Interviewer: What surface does the binder cover?

Designer: The N-terminal strand, a neighbouring helix and a loop of a DUF1508 domain-containing protein from Comamonadaceae. The binder is an antibody Fv. All structures and binding outcomes here are computed, not measured.

Interviewer: The target sequence is: MTQPIELLVVEPAPGSFVWRLLLTDDQGGNARVLRMAPDPADSYEEALASGQAALHSEIRRHAAPAS

The starting binder, numbered sequentially along each chain, is: VH: QVQLQESGPGLVKPSETLSLTCTVSGGSSGTTNPLWGWIRQPPGKGLEWIGSIFGTEPLGYNPSLKSRVTISVDTSKNQFSLKMNSMTAADTAVYYCARLRLLLSTDDEDNYSLALFYWGQGTLVTVSS VL: QSALTQPPSVSGAPGQRVAISCTGSSANTLAGKMVHWYQQLPRTAPKLLIYGNSERPSGVPDRFSGSQSGTSASLVITGLQPEDEADYFCQSQYGSPTNLVFGTGTKVTVL

This is the structural model for those sequences.
Amino acid sequence: MTQPIELLVVEPAPGSFVWRLLLTDDQGGNARVLRMAPDPADSYEEALASGQAALHSEIRRHAAPAS
Amino acid sequence: QVQLQESGPGLVKPSETLSLTCTVSGGSSGTTNPLWGWIRQPPGKGLEWIGSIFGTEPLGYNPSLKSRVTISVDTSKNQFSLKMNSMTAADTAVYYCARLRLLLSTDDEDNYSLALFYWGQGTLVTVSS
Amino acid sequence: QSALTQPPSVSGAPGQRVAISCTGSSANTLAGKMVHWYQQLPRTAPKLLIYGNSERPSGVPDRFSGSQSGTSASLVITGLQPEDEADYFCQSQYGSPTNLVFGTGTKVTVL
Repeated sequence: MTQPIELLVVEPAPGSFVWRLLLTDDQGGNARVLRMAPDPADSYEEALASGQAALHSEIRRHAAPAS
Repeated sequence: QVQLQESGPGLVKPSETLSLTCTVSGGSSGTTNPLWGWIRQPPGKGLEWIGSIFGTEPLGYNPSLKSRVTISVDTSKNQFSLKMNSMTAADTAVYYCARLRLLLSTDDEDNYSLALFYWGQGTLVTVSS
Repeated sequence: QSALTQPPSVSGAPGQRVAISCTGSSANTLAGKMVHWYQQLPRTAPKLLIYGNSERPSGVPDRFSGSQSGTSASLVITGLQPEDEADYFCQSQYGSPTNLVFGTGTKVTVL
């Protein structure tokens, strides 16, 4: 099965932001969590930047054959 | 839904630099995958990938074009841009911007791929003296 | 980097089945790689038709199907309709997943 990966930032507690990588359908629905931030961030922007770095690292790991 | 619109000059003189901008609007709230790309199609011919960018960092360029191409992002304007130096008549084409999405195969070795889920309508660039 | 190979054209009468192949080279086989397909109606931008070899985006009729086997991928259109007359392109990777490559394109003609 092949699914798109999307990044989402949620606020499970006030002032506590967590990024999630989700496997979705083509419309962004029926989401299943692939990975979550290990630690929350204090702002949406910090969580977003951290999640984008994690997603970018996943892309780089699979693009680079050995390193 | 995500909407993409190319803008820039339709005519470029030989040896000059092409500069195109893609303006991004719409899209799902809460999903923020900043994967963008440029593709071109000479009239009556096939599609050629130019390059892709993740956030502000280029993800890759077509090796045949890499020496002449720069892709960049202006996050404050929801725009990304293509610059292509040293244009020739062979560069006459319709230029498309696109949003890419990363795909994962969960059945088979956790394999990744990129596909172009949303396309702009395209803009014709003619290189002529 | 060479494009993926597709037949230049295929044709069929309304209601018929047509198949479009997409083949890599010995230097860039499609084995273990995903293939995506795009439909380009006349004078329009391409549109994603099939992703991940066989997945149909919402809104794409089930008469379009894709498959991948070994060094080759295939797009099949059953119940061919006049509105299916378009150019079709496959897309995959050349080596790295971040290095994209398109097929040469196939014109589908409805007789």

Each trial builds on the best design so far, the parent sequence. What happens to affinity with heavy-chain R101S?

Designer: Predicted affinity holds steady, so the parent sequence stays. In CDR-H3, Arg101 forms a salt bridge with target Glu6, rests against Pro4 and hydrogen-bonds to Thr24 and the Asp26 backbone. Serine only grazes Glu6, while heavy-chain Leu35 gains contact with target Ile59. The contacts don't explain why so much loss costs so little.

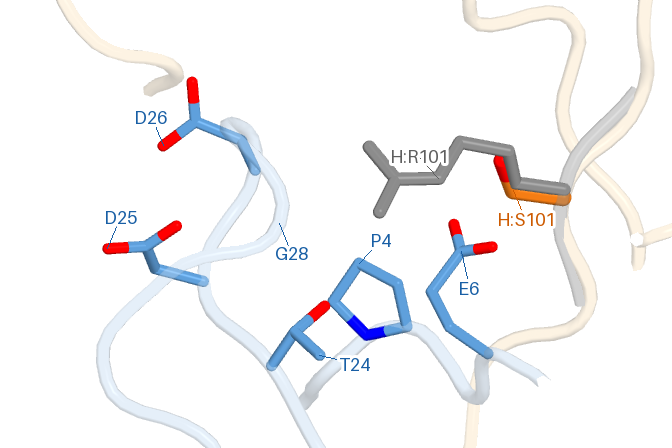
Heavy-chain R101S, with the old side chain gray, the new one orange, and target residues including Pro4, Glu6, Thr24 and Asp26 blue. These views use one predicted model apiece and draw its polar contacts as dashes; some don't hold up in repeat predictions, and the text doesn't count them.

Interviewer: Which binds more tightly, light-chain G52T or the parent sequence?

Designer: The parent sequence, by a wide predicted margin. Gly52 in CDR-L2 just brushes target Thr2, and with threonine there is no reliable model of the bound arrangement. The position may lack room for a side chain.

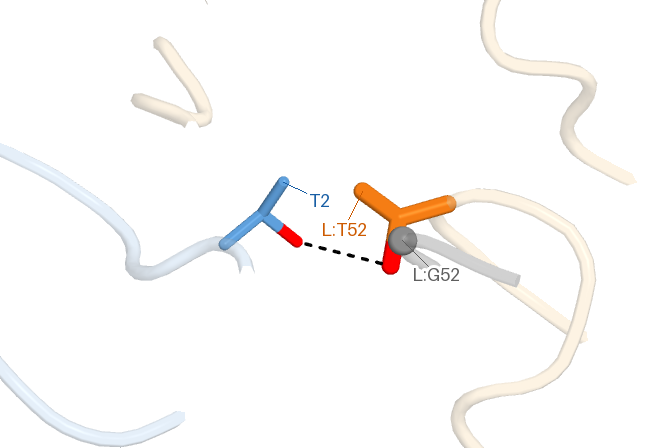
Light-chain G52T with target Thr2.

Interviewer: Give me a call on heavy-chain T32Y: keep, cut or indifferent?

Designer: Indifferent; predicted binding is flat, so threonine stays. Both residues at this CDR-H1 position pair with the backbone of target Leu7 and lean on Leu48. The tyrosine also reaches target Gln52, with no evident benefit.

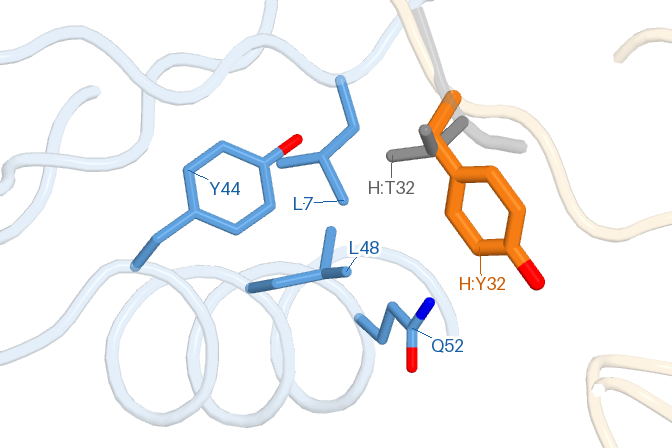
Heavy-chain T32Y with target Leu7, Tyr44, Leu48 and Gln52.

Interviewer: Is the binder worse after light-chain G52S?

Designer: Yes, it is predicted to bind far worse, so glycine stays. Its faint contact with target Thr2 again gives way to an uncertain complex. Since even serine fails, I infer that this spot needs glycine's small size or backbone freedom.

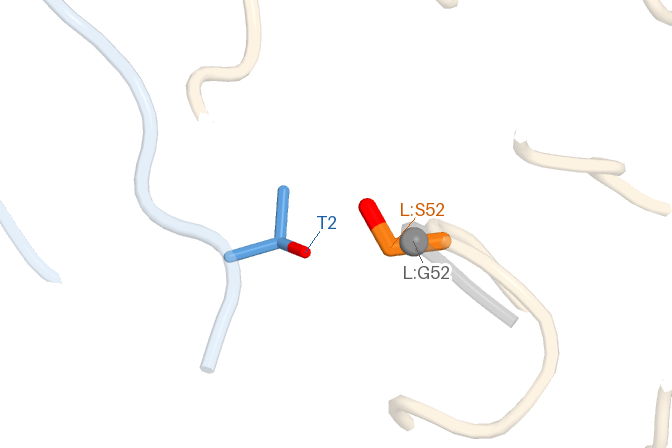
Light-chain G52S with target Thr2.

Interviewer: What does light-chain S58Y do to affinity?

Designer: Computed affinity is about level, and the replacement is not carried forward. Either CDR-L2 residue lies against target Gln27 and bonds to Asp26 through its own backbone, which may make the side chain unimportant. Elsewhere, heavy-chain Thr32 loses its backbone bond with target Leu7.

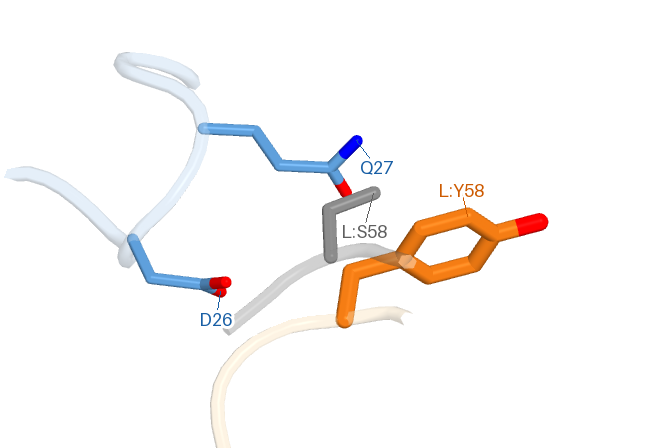
Light-chain S58Y with target Asp26 and Gln27.

Interviewer: Compare heavy-chain Y112K with the parent sequence. Which binds more tightly?

Designer: The variant is predicted to, and becomes the parent sequence. Tyr112 in CDR-H3 touches target Ile5 and His62 and hydrogen-bonds to Glu58. Lysine makes a salt bridge with that glutamate, which probably outweighs repulsion from target Arg61 nearby.

Other heavy-chain contacts shift too. Thr31, Asn33 and Leu35 pick up target Gln52, Leu7 and Ile59 respectively, while Thr32 and Asp107 lose hydrogen bonds to the target's backbone.

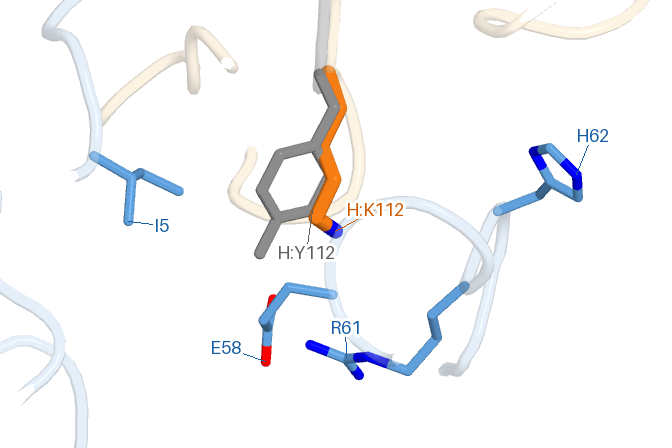
Heavy-chain Y112K with target Ile5, Glu58, Arg61 and His62.

Interviewer: Keep, cut or indifferent on heavy-chain L35I?

Designer: Cut; modelled binding worsens sharply. Leu35 in CDR-H1 sits against target Ile59, whereas isoleucine holds no stable contact. Branching closer to the backbone may keep it from reaching the helix. Its neighbours also rearrange, with heavy-chain Thr32 leaving target Leu48.

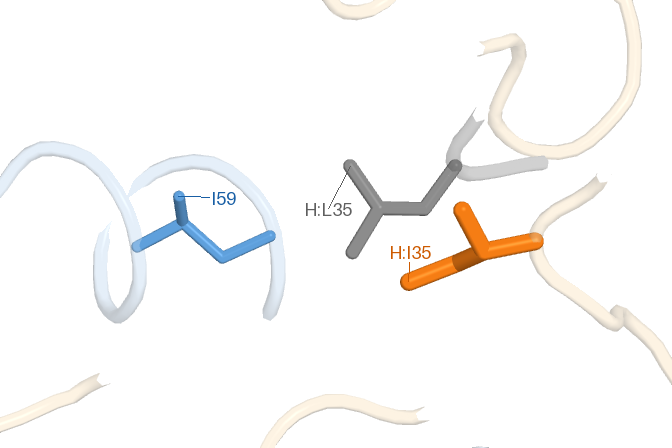
Heavy-chain L35I with target Ile59.

Interviewer: Does heavy-chain T32I make a worse binder?

Designer: No, it is predicted to bind better, and joins the parent sequence. Thr32 now touches target Leu48 and bonds through its backbone to Gln52. Isoleucine keeps Leu48, packs against target Leu7 and restores the backbone pairing there. Heavy-chain Thr31 moves from target Gln52 to Glu6 and Leu8, while heavy-chain Asn33 loses strand contacts.

A compact hydrophobic side chain plausibly suits these leucines better than threonine or tyrosine, although the tyrosine trial uses an earlier parent sequence.

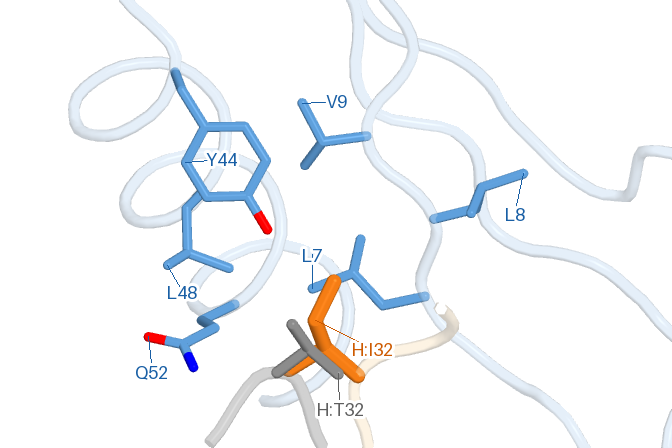
Heavy-chain T32I with target residues including Leu7, Leu8, Leu48 and Gln52.

Interviewer: How does affinity respond to heavy-chain G55V?

Designer: It falls in the prediction, so glycine stays. Gly55 in CDR-H2 has no lasting target contact, while valine reaches target Gln52. That gain doesn't explain the decline; perhaps valine strains the loop.

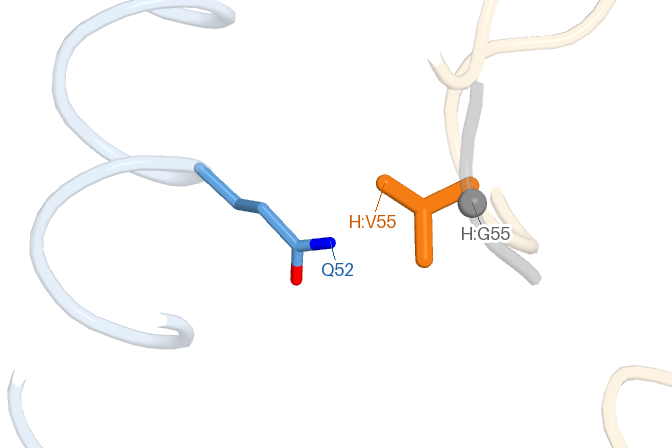
Heavy-chain G55V with target Gln52.

Interviewer: Which is tighter, heavy-chain S105D or the parent sequence?

Designer: The variant, as modelled, so it becomes the parent sequence. Serine and aspartate at this CDR-H3 position both merely skim target Met1 and Thr2, so direct contacts don't explain it. Heavy-chain Leu104 gains packing against target Leu34, suggesting that the loop settles better.

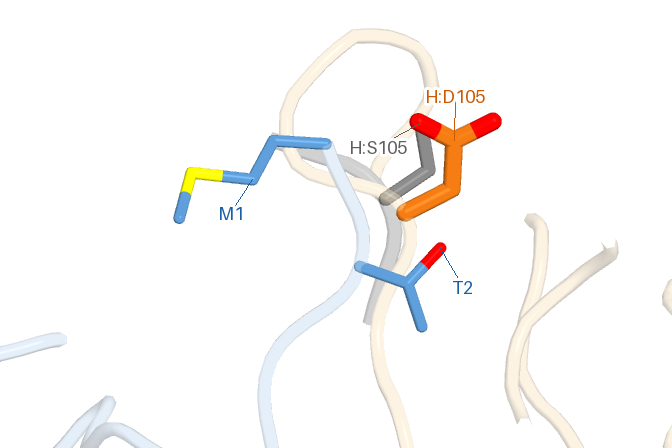
Heavy-chain S105D with target Met1 and Thr2.

Interviewer: What is your call on heavy-chain T31S?

Designer: Cut; predicted binding weakens. Thr31 in CDR-H1 hydrogen-bonds to target Glu6 and nestles against Glu6 and Leu8. Serine loses these contacts and only grazes target Gln52. Both have a hydroxyl, so threonine's methyl probably supplies packing and helps aim it.

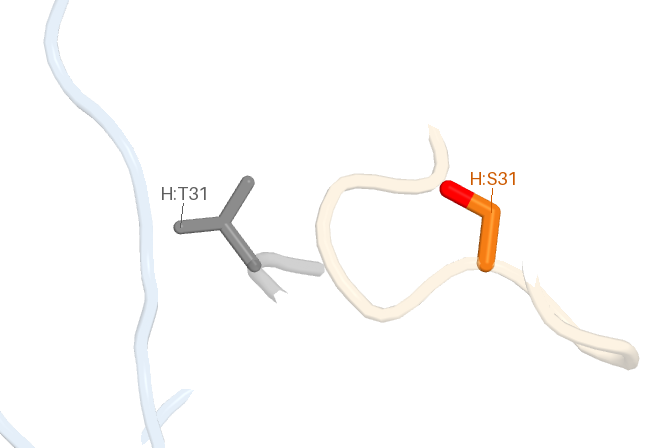
Heavy-chain T31S, with the old binder laid onto the new pose and no target residue close enough to draw.

Interviewer: Is binding worse with light-chain P97G?

Designer: No, it is predicted to be about the same, and proline stays. In the parent sequence, this CDR-L3 residue scarcely reaches target Ile59, and glycine makes no persistent contact. There seems to be little to lose.

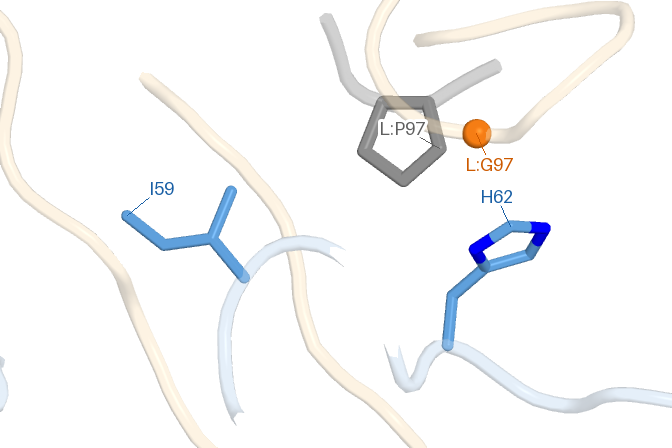
Light-chain P97G with target Ile59 and His62.

Interviewer: What happens to affinity with heavy-chain L59M?

Designer: Computed affinity falls, so leucine stays. Both residues at this CDR-H2 position rest on target Ile59, leaving the difference unexplained by contacts. The more flexible methionine may cost more to hold in place.

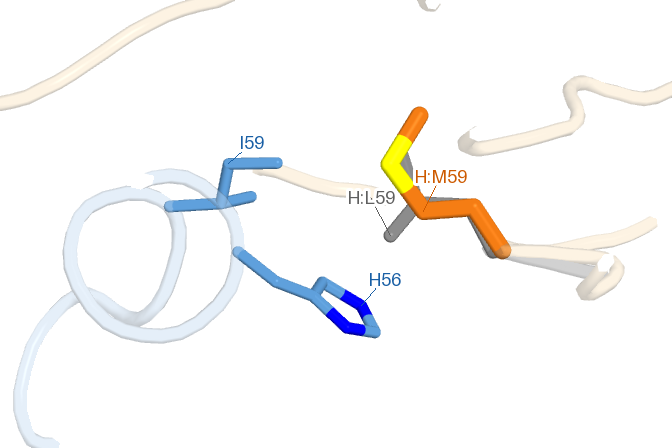
Heavy-chain L59M with target His56 and Ile59.

Interviewer: Between light-chain P57W and the parent sequence, which binds more tightly?

Designer: The prediction strongly favors the parent sequence. Pro57 in CDR-L2 lightly touches target Asp26. Tryptophan presses against it, but light-chain Glu55 loses packing with target Thr2, as do heavy-chain Leu104 and Asp110 with target Leu34 and His62. Added bulk or lost rigidity may shift how the antibody sits.

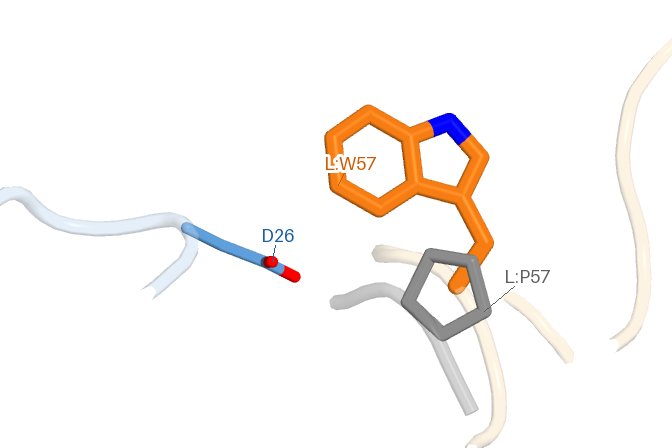
Light-chain P57W with target Asp26.

Interviewer: Keep, cut or indifferent on heavy-chain L102F?

Designer: Cut; binding is expected to worsen. Leu102 in CDR-H3 pairs with the backbone of target Ile5 and fits among Ile5, Glu58 and Ile59. Phenylalanine retains these and adds target Leu55. Some contacts appear elsewhere, but heavy-chain Asp110 loses packing with target His62, and light-chain Glu55 with target Thr2. The ring may be too large to fit without moving its surroundings.

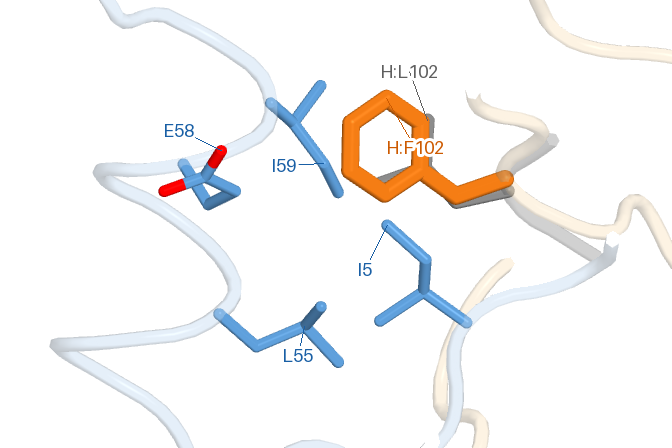
Heavy-chain L102F with target Ile5, Leu55, Glu58 and Ile59.

Interviewer: Which design is best overall?

Designer: The one carrying heavy-chain Y112K, T32I and S105D. It is predicted to bind far better than the start, with a confidently modelled interface. Its sequence is: VH: QVQLQESGPGLVKPSETLSLTCTVSGGSSGTINPLWGWIRQPPGKGLEWIGSIFGTEPLGYNPSLKSRVTISVDTSKNQFSLKMNSMTAADTAVYYCARLRLLLDTDDEDNKSLALFYWGQGTLVTVSS VL: QSALTQPPSVSGAPGQRVAISCTGSSANTLAGKMVHWYQQLPRTAPKLLIYGNSERPSGVPDRFSGSQSGTSASLVITGLQPEDEADYFCQSQYGSPTNLVFGTGTKVTVL

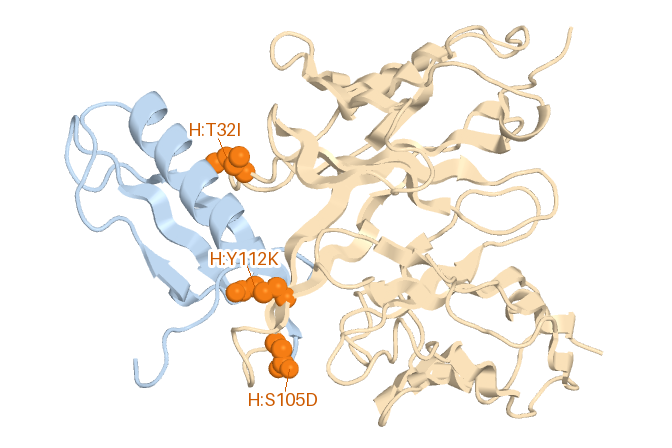
The final complex, with the target pale blue, the binder pale orange and the side chains that differ from the start as orange spheres.

Interviewer: What does this target want from a binder?

Designer: The predictions favor backbone pairing along its N-terminal stretch, with heavy-chain Ile32, Leu102, Leu104 and Thr106 meeting target Leu7, Ile5, Gln3 and Met1. Around that pairing they favor aliphatic side chains of particular shapes: isoleucine at heavy-chain 32, and leucine at 35, 59 and 102. Heavy-chain Phe54 covers the helix, though no trial probes it.

Among polar heavy-chain residues, they favor lysine at 112 opposite target Glu58, threonine at 31 beside target Glu6, and aspartate at 105. Heavy-chain Arg101 appears replaceable in the starting design despite its salt bridge.

They argue against adding bulk just to gain contact, and against replacing light-chain Gly52, light-chain Pro57 or heavy-chain Gly55. These make little or no contact with the target, but probably shape the loops that do.